# Charge, shape and backbone at a CdiI binding surface

A surface that mixes carboxylates, aromatic rings and polar loops poses a problem of compensation. Burying a nonpolar group is usually favorable, but every charged or polar group stripped of water needs a new partner. Our example is the CdiI C-terminal domain-containing protein from Terriglobus albidus, paired with an 85-residue minibinder. All structures and binding effects here come from computation, and none is measured.

Target sequence: MPFSISFRDEPDVIDEELRLAHGDLVIGTFHEELYANLFELSRADYEALWKLALETVLSGQKAALIVYYVSPEQSSNMEWWPMYPDGDIVYFQNQMPWHDRFPEPFSLDAPFALLHNRRTISEDTGDAISEWVVHRSAIEAFLSTFPASPSRPGEAS

Starting binder: PPVTRRDLARAFRRFHAEVLHRLPLETQRRIVRAMFGDDDGGGFSPESGVIDLDELEALLVEVVATLTNTDAAERLLALVRRYKR

The two are predicted to dock like this:
Amino acid sequence: MPFSISFRDEPDVIDEELRLAHGDLVIGTFHEELYANLFELSRADYEALWKLALETVLSGQKAALIVYYVSPEQSSNMEWWPMYPDGDIVYFQNQMPWHDRFPEPFSLDAPFALLHNRRTISEDTGDAISEWVVHRSAIEAFLSTFPASPSRPGEAS
Amino acid sequence: PPVTRRDLARAFRRFHAEVLHRLPLETQRRIVRAMFGDDDGGGFSPESGVIDLDELEALLVEVVATLTNTDAAERLLALVRRYKR
């Protein structure tokens, strides 16, 4: 079952009210579109955070793929995809955490410090929390190409 | 074809990225609460949980009435109305 997270090879959408990059997340047979806000973080900033998260989960620690970040002065929420390792399996969830409900301010220097442990049932509703899974080898395979692989012939290396 | 919970979540993600940040923080919080509930940031999956569809619809109507460049809000509103049926 494959894994990937990437921005599309397209121009960023930029105008007076909007700065975003369009991307894709693949978790096995599951596919989701991403719309990363670029007011504060570049594509490269998001990709560096993704790399760190993937390395962290492969080390056996929980992490999250941050796909939308704007500071709490302008946005009530961020969006991330937590990853919870359990042996050779990685469970993914999707969350839109509230900035003002974190016990301390979120920091890009320690981006996973506020991530809760895995929960499988919503405390609000009693419903099962949606999860997607891959084997860790899918993450290893993806990470081996990211970001060190040139994507086009003739790139300086 | 019936609108699914995933259809709403996907439309909400675009709305969140394109429009939500342009609103006062209090309004942002009300909209996110209508979509995901009052969970303590523990993470409600956009594909599960209980949506306050009436509140979400009312807030989206106000967004569309008061802001420019609201295509993502209009698309979400249309899906919310279909989902309520």

The binder meets the target with its first two helices and the long loop that follows them. Each trial makes substitutions in the binder and is compared with the baseline, the best design up to that point. Residues belong to the binder unless assigned to the target.

## The helices and their acidic neighbors

In trial 1, the model suggests that p.Arg10Asn/p.Phe12Val greatly lowers affinity. Arg10, in helix 1, forms salt bridges with target Glu32 and Glu33, whereas the neutral asparagine only grazes Glu32. Nearby, Phe12 lies against target Met96, and the smaller valine finds no lasting partner. Ionic and hydrophobic contacts disappear together, so this trial cannot apportion the loss.

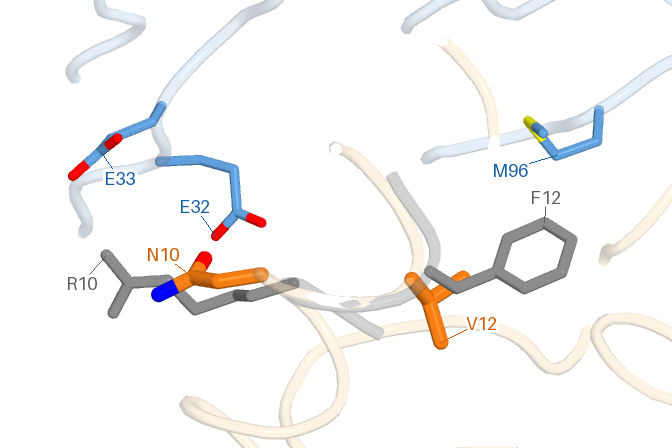
The p.Arg10Asn/p.Phe12Val substitutions beside target Glu32, Glu33 and Met96, with old side chains gray, new ones orange and target residues blue. Only one of the repeated predictions is pictured each time, with dashes for its possible hydrogen bonds; the text follows the consensus of the predictions, so the two can differ.

For trial 2, p.Arg14Phe/p.Arg29Glu, the predicted binding verdict is unfavorable. Phenylalanine preserves position 14's contact with target Tyr35. In helix 2, glutamate still touches target Trp98, but it replaces Arg29's salt bridge to target Asp100 with a meeting of like charges. Repulsion is a plausible cause, although neither substitution is tested alone.

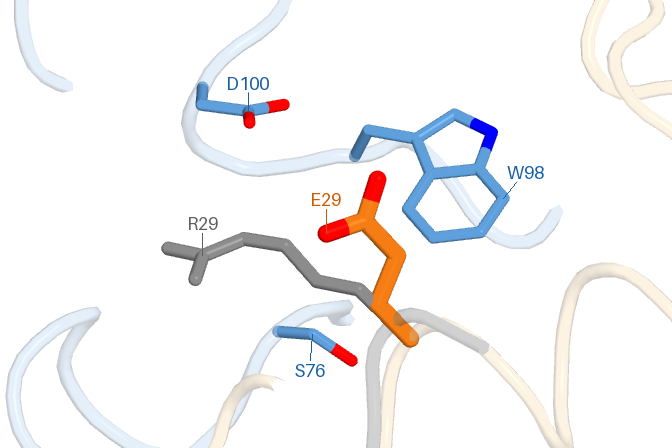
The p.Arg29Glu substitution with target Ser76, Trp98 and Asp100.

The binder of trial 3, with p.Arg22Lys/p.Asp40Ser, roughly matches the baseline in predicted affinity. Lysine keeps the positive charge at the end of helix 1, and with it the salt bridge to target Glu17. Loop residue 40 merely skims the region around target Trp98, before and after. The starting design remains the baseline.

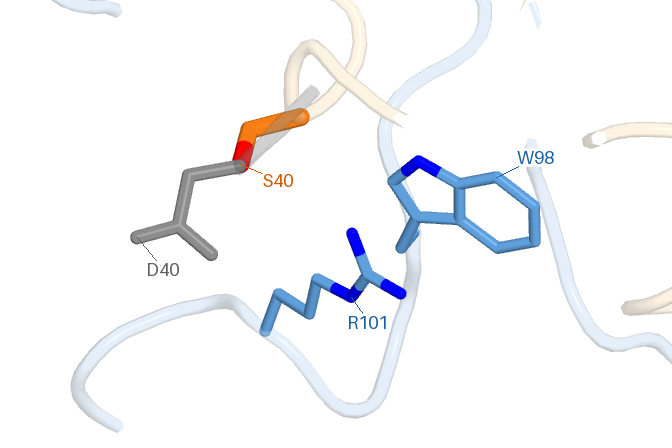
The p.Asp40Ser substitution near target Trp98 and Arg101.

With p.Arg13Asp in trial 4, the binder is predicted to grip the target far more weakly. Arg13 reaches from helix 1 to pair with target Glu32 and Glu79, hydrogen bond to target Asn94 and lean on target Tyr35. The variant cannot be placed reliably, so its contacts are unknown. A short, negative side chain is presumably a poor substitute for a long cation between carboxylates.

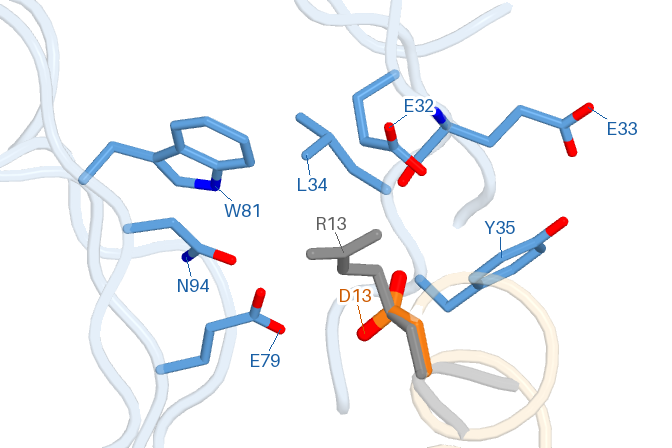
The p.Arg13Asp variant overlaid on the earlier design's pose, with target residues including Glu32, Tyr35, Glu79 and Asn94.

In trial 5, p.Leu25Asn/p.Ser48Val probably lowers affinity, according to the model. Leu25, in helix 2, rests against target Gln74 and Ser75, and asparagine trades this for a hydrogen bond to the backbone of target Pro72. In the loop, Ser48's faint contact with target residues 128 to 130 gives way to valine touching target Asp127. A new hydrogen bond need not repay lost packing, though either substitution could be responsible.

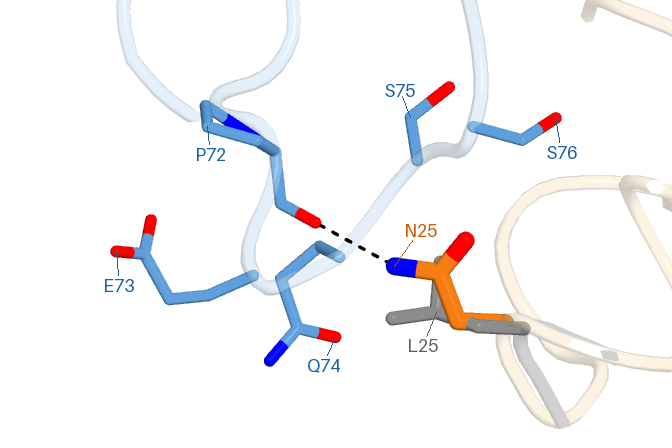
The p.Leu25Asn substitution beside the target loop from Pro72 to Ser76.

For p.His16Asp/p.Asn69Asp in trial 6, the computed verdict is strongly unfavorable. His16, in helix 1, sits against target Tyr68 and Met96, while Asn69 has no stable contact. The model finds no dependable arrangement for the variant. Replacing an interface ring with a carboxylate that is costly to dehydrate is the likelier explanation, but it remains an inference.

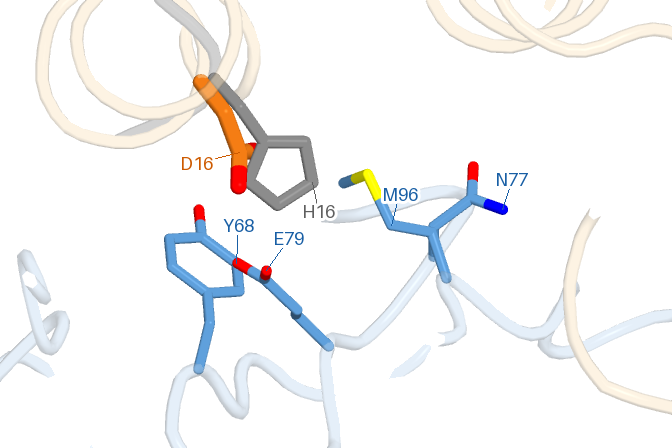
The p.His16Asp substitution overlaid on the earlier design's pose, with target Tyr68, Asn77, Glu79 and Met96.

## The long loop and its surroundings

The binder of trial 7, with p.Phe44Gly, is predicted to outbind the baseline. Despite its size, Phe44 hardly engages target Asn94 and Gln95. Glycine makes a main-chain hydrogen bond with the backbone of target Met96, while Ser45 gains hydrogen bonds to target Asn94 and Pro46 settles against that methionine. Removing the ring, together with glycine's wider range of backbone angles, probably lets the loop lie closer. This design becomes the baseline.

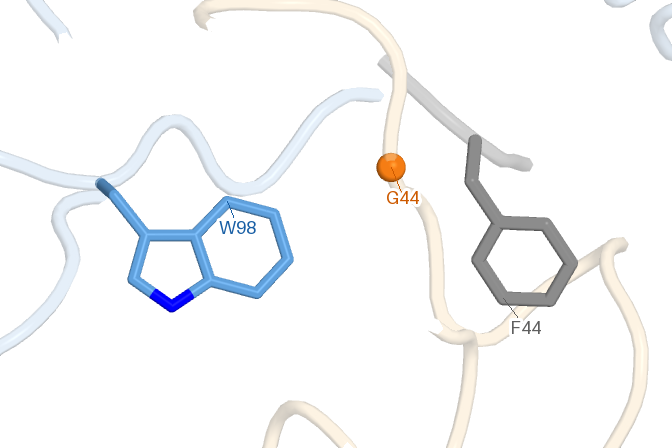
The p.Phe44Gly substitution near target Trp98.

With p.Arg33Lys/p.Asp40Leu in trial 8, the modelled grip is weaker. Arg33, in helix 2, lies near the like charge of target Arg101, whereas lysine contacts target Trp98. Leucine turns the marginal contact of Asp40 into packing with target Pro97 and Trp98. These changes look attractive, but farther along the loop Ser45 loses a hydrogen bond to target Asn94 and Pro46 leaves target Met96. The cost may lie in that rearrangement.

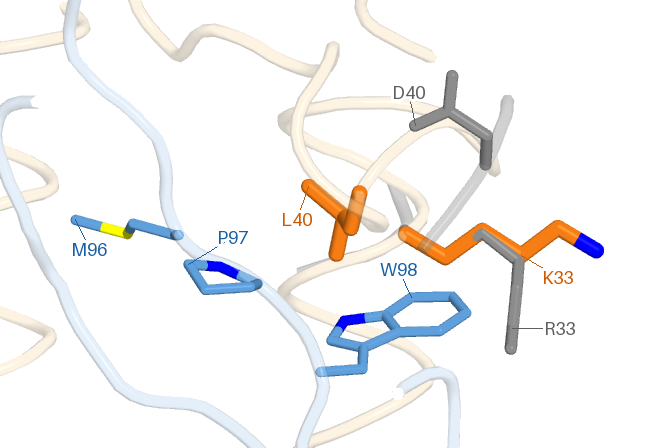
The p.Arg33Lys/p.Asp40Leu substitutions with target Met96, Pro97 and Trp98, the old binder overlaid on the new pose.

In trial 9, the model indicates that p.Asp39Gly/p.Gly42Pro probably boosts affinity. Glycine gives up Asp39's hydrogen bond to target Ser122 and removes a carboxylate from beside target Asp124. Where Gly42 scarcely reaches the target, proline fits against target Phe102 and His116 and forms a backbone hydrogen bond with target Trp98. Asp38 and Asp40 also gain hydrogen bonds, to target Trp98 and Asp124 respectively. Proline may both supply nonpolar surface and stiffen the loop, but the credit belongs to the pair, and both are carried forward.

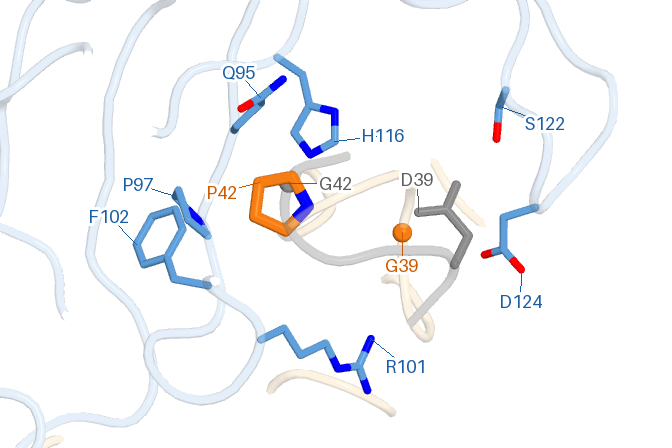
The p.Asp39Gly/p.Gly42Pro substitutions among target residues including Pro97, Phe102, His116, Ser122 and Asp124.

## Helix 1 and the loop's flanks

For trial 10, p.His21Ile/p.Ser48Asp, the predicted verdict is favorable. His21 contacts target Phe39 and hydrogen bonds to the backbone of target Glu17, whereas isoleucine nestles against target Val70 and Ser75. Ser48 has no steady partner in this baseline, but aspartate lies along target Ile129 and hydrogen bonds to the side chain and backbone of target Ser130. Hydrophobic packing and a well-placed acceptor could each help. Both enter the baseline.

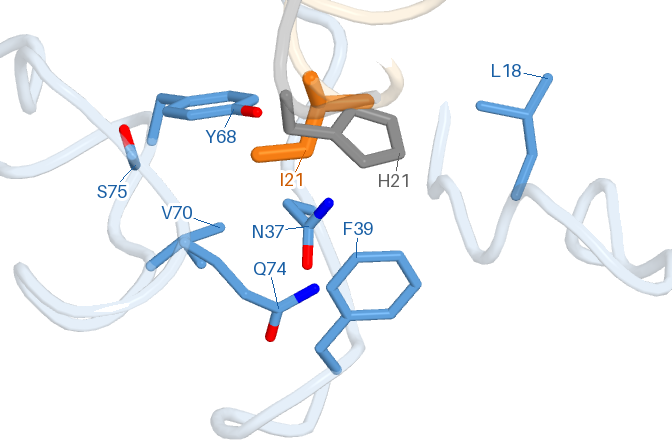
The p.His21Ile substitution with target residues including Phe39, Val70 and Ser75.

The binder of trial 11, with p.Arg22Ile, about equals the baseline in computed affinity. Isoleucine still touches target Glu17 but cannot form a salt bridge. Since lysine is also tolerated here, this ion pair appears to contribute little, perhaps because water competes for both charges. Arg22 stays.

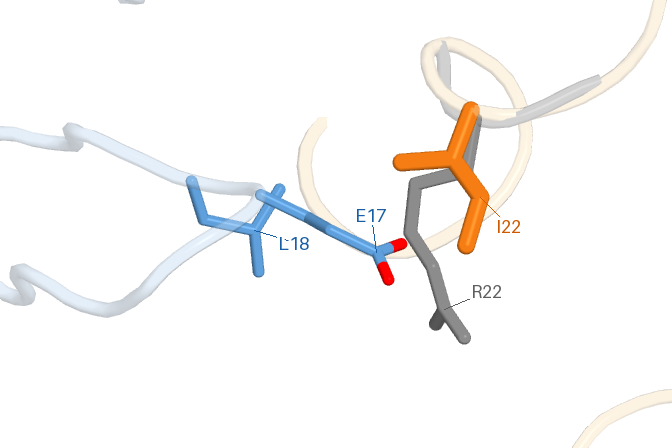
The p.Arg22Ile substitution beside target Glu17 and Leu18.

With p.Arg14Ile/p.Asp48Lys in trial 12, the expected grip is much weaker. Isoleucine maintains contact with target Tyr35. Lysine abandons Asp48's hydrogen bonds to target Ser130 and bonds to the backbone of target Ala128, as befits a donor replacing an acceptor. Arg6 also loses its salt bridge to target Glu32. The contacts cast suspicion on position 48, without clearing position 14.

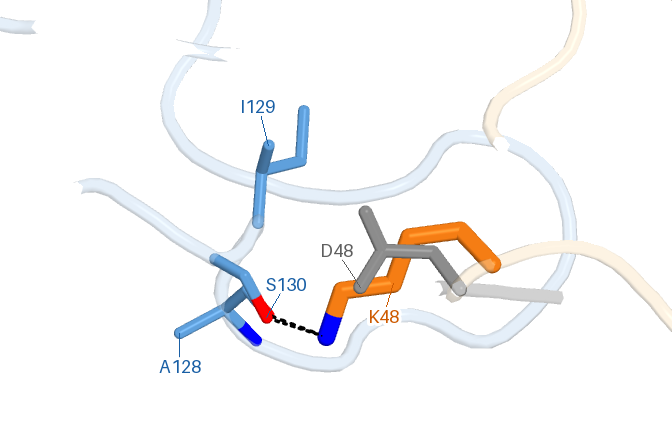
The p.Asp48Lys substitution with target Ala128, Ile129 and Ser130.

In trial 13, the model suggests that p.Arg10Asn leaves affinity essentially unchanged, and it is not retained. Arg10 now only brushes target Glu32, and asparagine hydrogen bonds to it. This points toward Phe12 as the source of the loss in trial 1, with a caveat: that earlier baseline has Arg10 salt bridges that this one lacks.

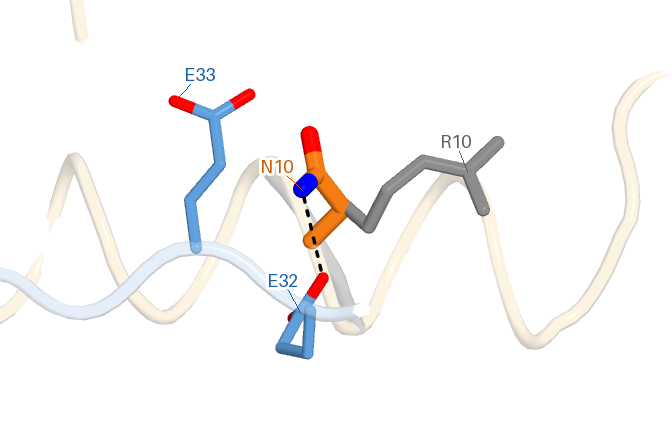
The p.Arg10Asn substitution near target Glu32 and Glu33.

For p.Arg14Gln/p.Asp40Asn in trial 14, the computed verdict is neutral, so the baseline stands. Glutamine, like every residue tried at position 14, contacts target Tyr35. Asparagine loses Asp40's hydrogen bonds to target Ser122 and the backbone of target Glu123 and Asp124, but also removes a negative charge near Glu123. These effects may cancel.

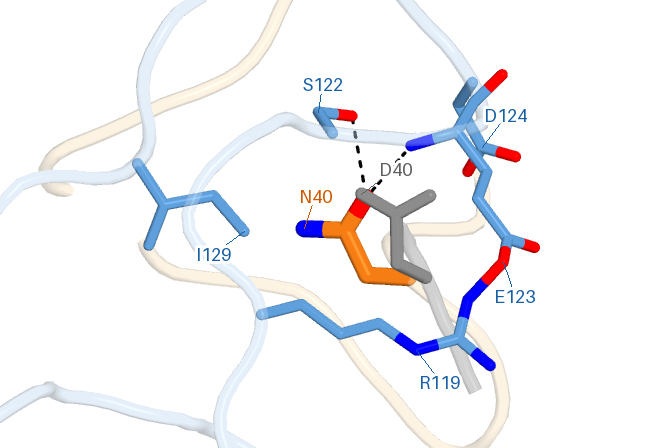
The p.Asp40Asn substitution with target residues including Ser122, Glu123 and Asp124.

The binder of trial 15, with p.Ala17Leu/p.Ser45Gln, is predicted to fall far short of the baseline. Leucine keeps Ala17's contacts with target Leu20 and Tyr35 and adds target Tyr68. Glutamine forfeits Ser45's hydrogen bond to target Asn94 and turns to target Ile129, while Asp38 and Asp40 lose backbone-mediated bonds. Either larger side chain could be disturbing a close fit.

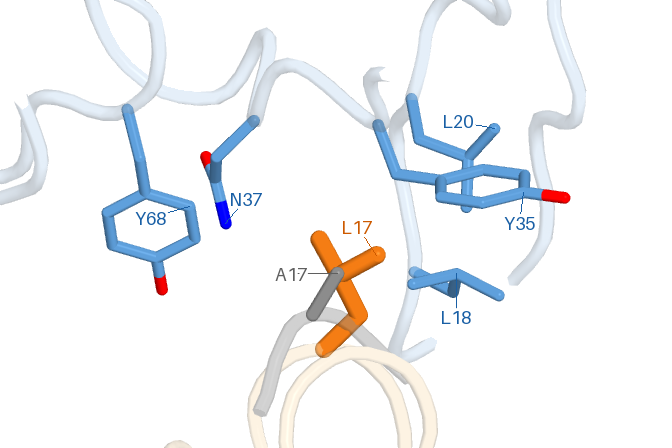
The p.Ala17Leu substitution among target residues including Leu20, Tyr35 and Tyr68.

With p.Ala9Val in trial 16, the modelled grip is about the same. Ala9, in helix 1, is at the fringe of target Glu32, and valine makes no persistent contact. The extra carbon apparently has nothing to bury itself against, and alanine stays.

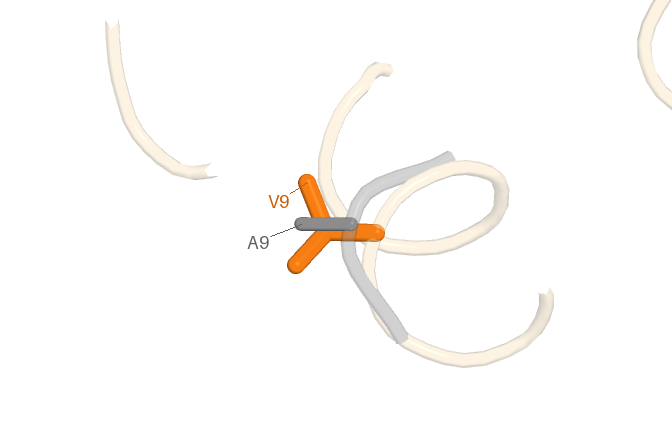
The p.Ala9Val substitution, with no target residue near enough to be drawn.

## Around the target's tryptophans

In trial 17, p.Val32Thr/p.Ala58Pro probably has little effect on affinity, according to the model. Threonine resembles valine in shape, preserves helix 2's contacts with target Asn77 and Trp98, and adds a hydrogen bond to the latter. Arg29, Arg33 and Asp38 lose contacts with that tryptophan, possibly offsetting the gain. Position 58, in helix 3, stays off the interface. Neither substitution is kept.

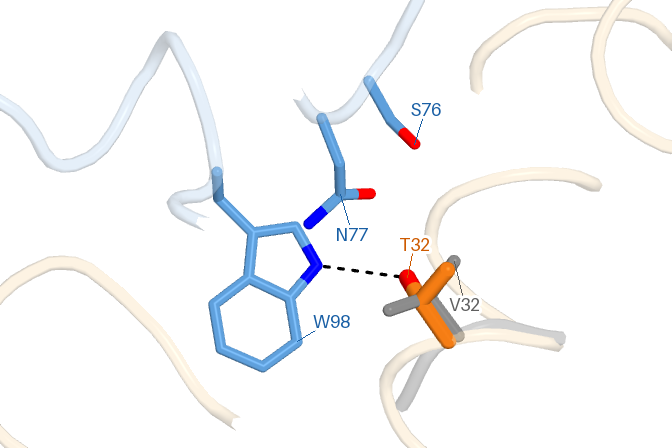
The p.Val32Thr substitution with target Ser76, Asn77 and Trp98.

For trial 18, p.Glu47Gln/p.Gly49Glu, the predicted verdict is unfavorable. Glutamine retains Glu47's contact with target Trp132, reaches target Asn94 and removes a like charge near target Glu32. However, glutamate at position 49, where glycine barely meets target Thr125, brings a new charge close to target Asp124. That repulsion, or lost glycine flexibility, may outweigh any relief at position 47.

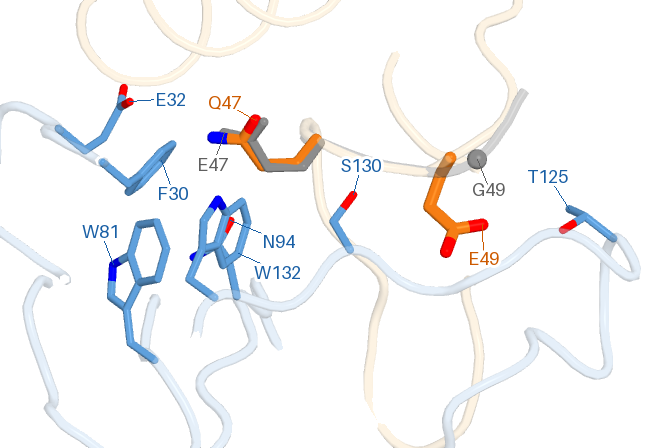
The p.Glu47Gln/p.Gly49Glu substitutions with target residues including Glu32, Asn94, Thr125 and Trp132.

## What the target asks of a binder

The best design is that of trial 10, carrying p.His21Ile/p.Asp39Gly/p.Gly42Pro/p.Phe44Gly/p.Ser48Asp. It has a confidently modelled interface and is predicted to bind far better than the starting design.

Final binder: PPVTRRDLARAFRRFHAEVLIRLPLETQRRIVRAMFGDGDGPGGSPEDGVIDLDELEALLVEVVATLTNTDAAERLLALVRRYKR

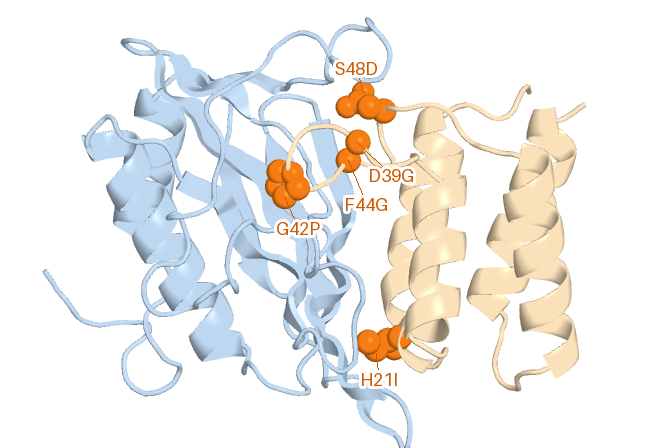
The final complex, with the target pale blue, the binder pale orange and side chains that differ from the start as orange spheres.

On the helices, the predictions favor a long cation at position 13, between target Glu32 and Glu79. Evidence from paired substitutions also supports Arg29 facing target Asp100, rings at positions 12 and 16 against target Met96, and aliphatic side chains at 21 and 25. Positions 9, 10 and 22 look more permissive.

In the loop, they favor a backbone that lies close along target Met96 to Trp98. Glycine at 44 has the clearest support, followed by the combination of Gly39 and Pro42. Short hydrogen-bonding side chains appear to suit position 45, beside target Asn94, and position 48, where aspartate meets target Ser130.

The predictions discourage new carboxylates at positions 13, 16, 29 and 49, the bulky phenylalanine at 44, and joint enlargement of 17 and 45. Above all, they favor side chains that leave the loop's hydrogen bonds intact, since an added contact can come at the expense of others farther along the chain.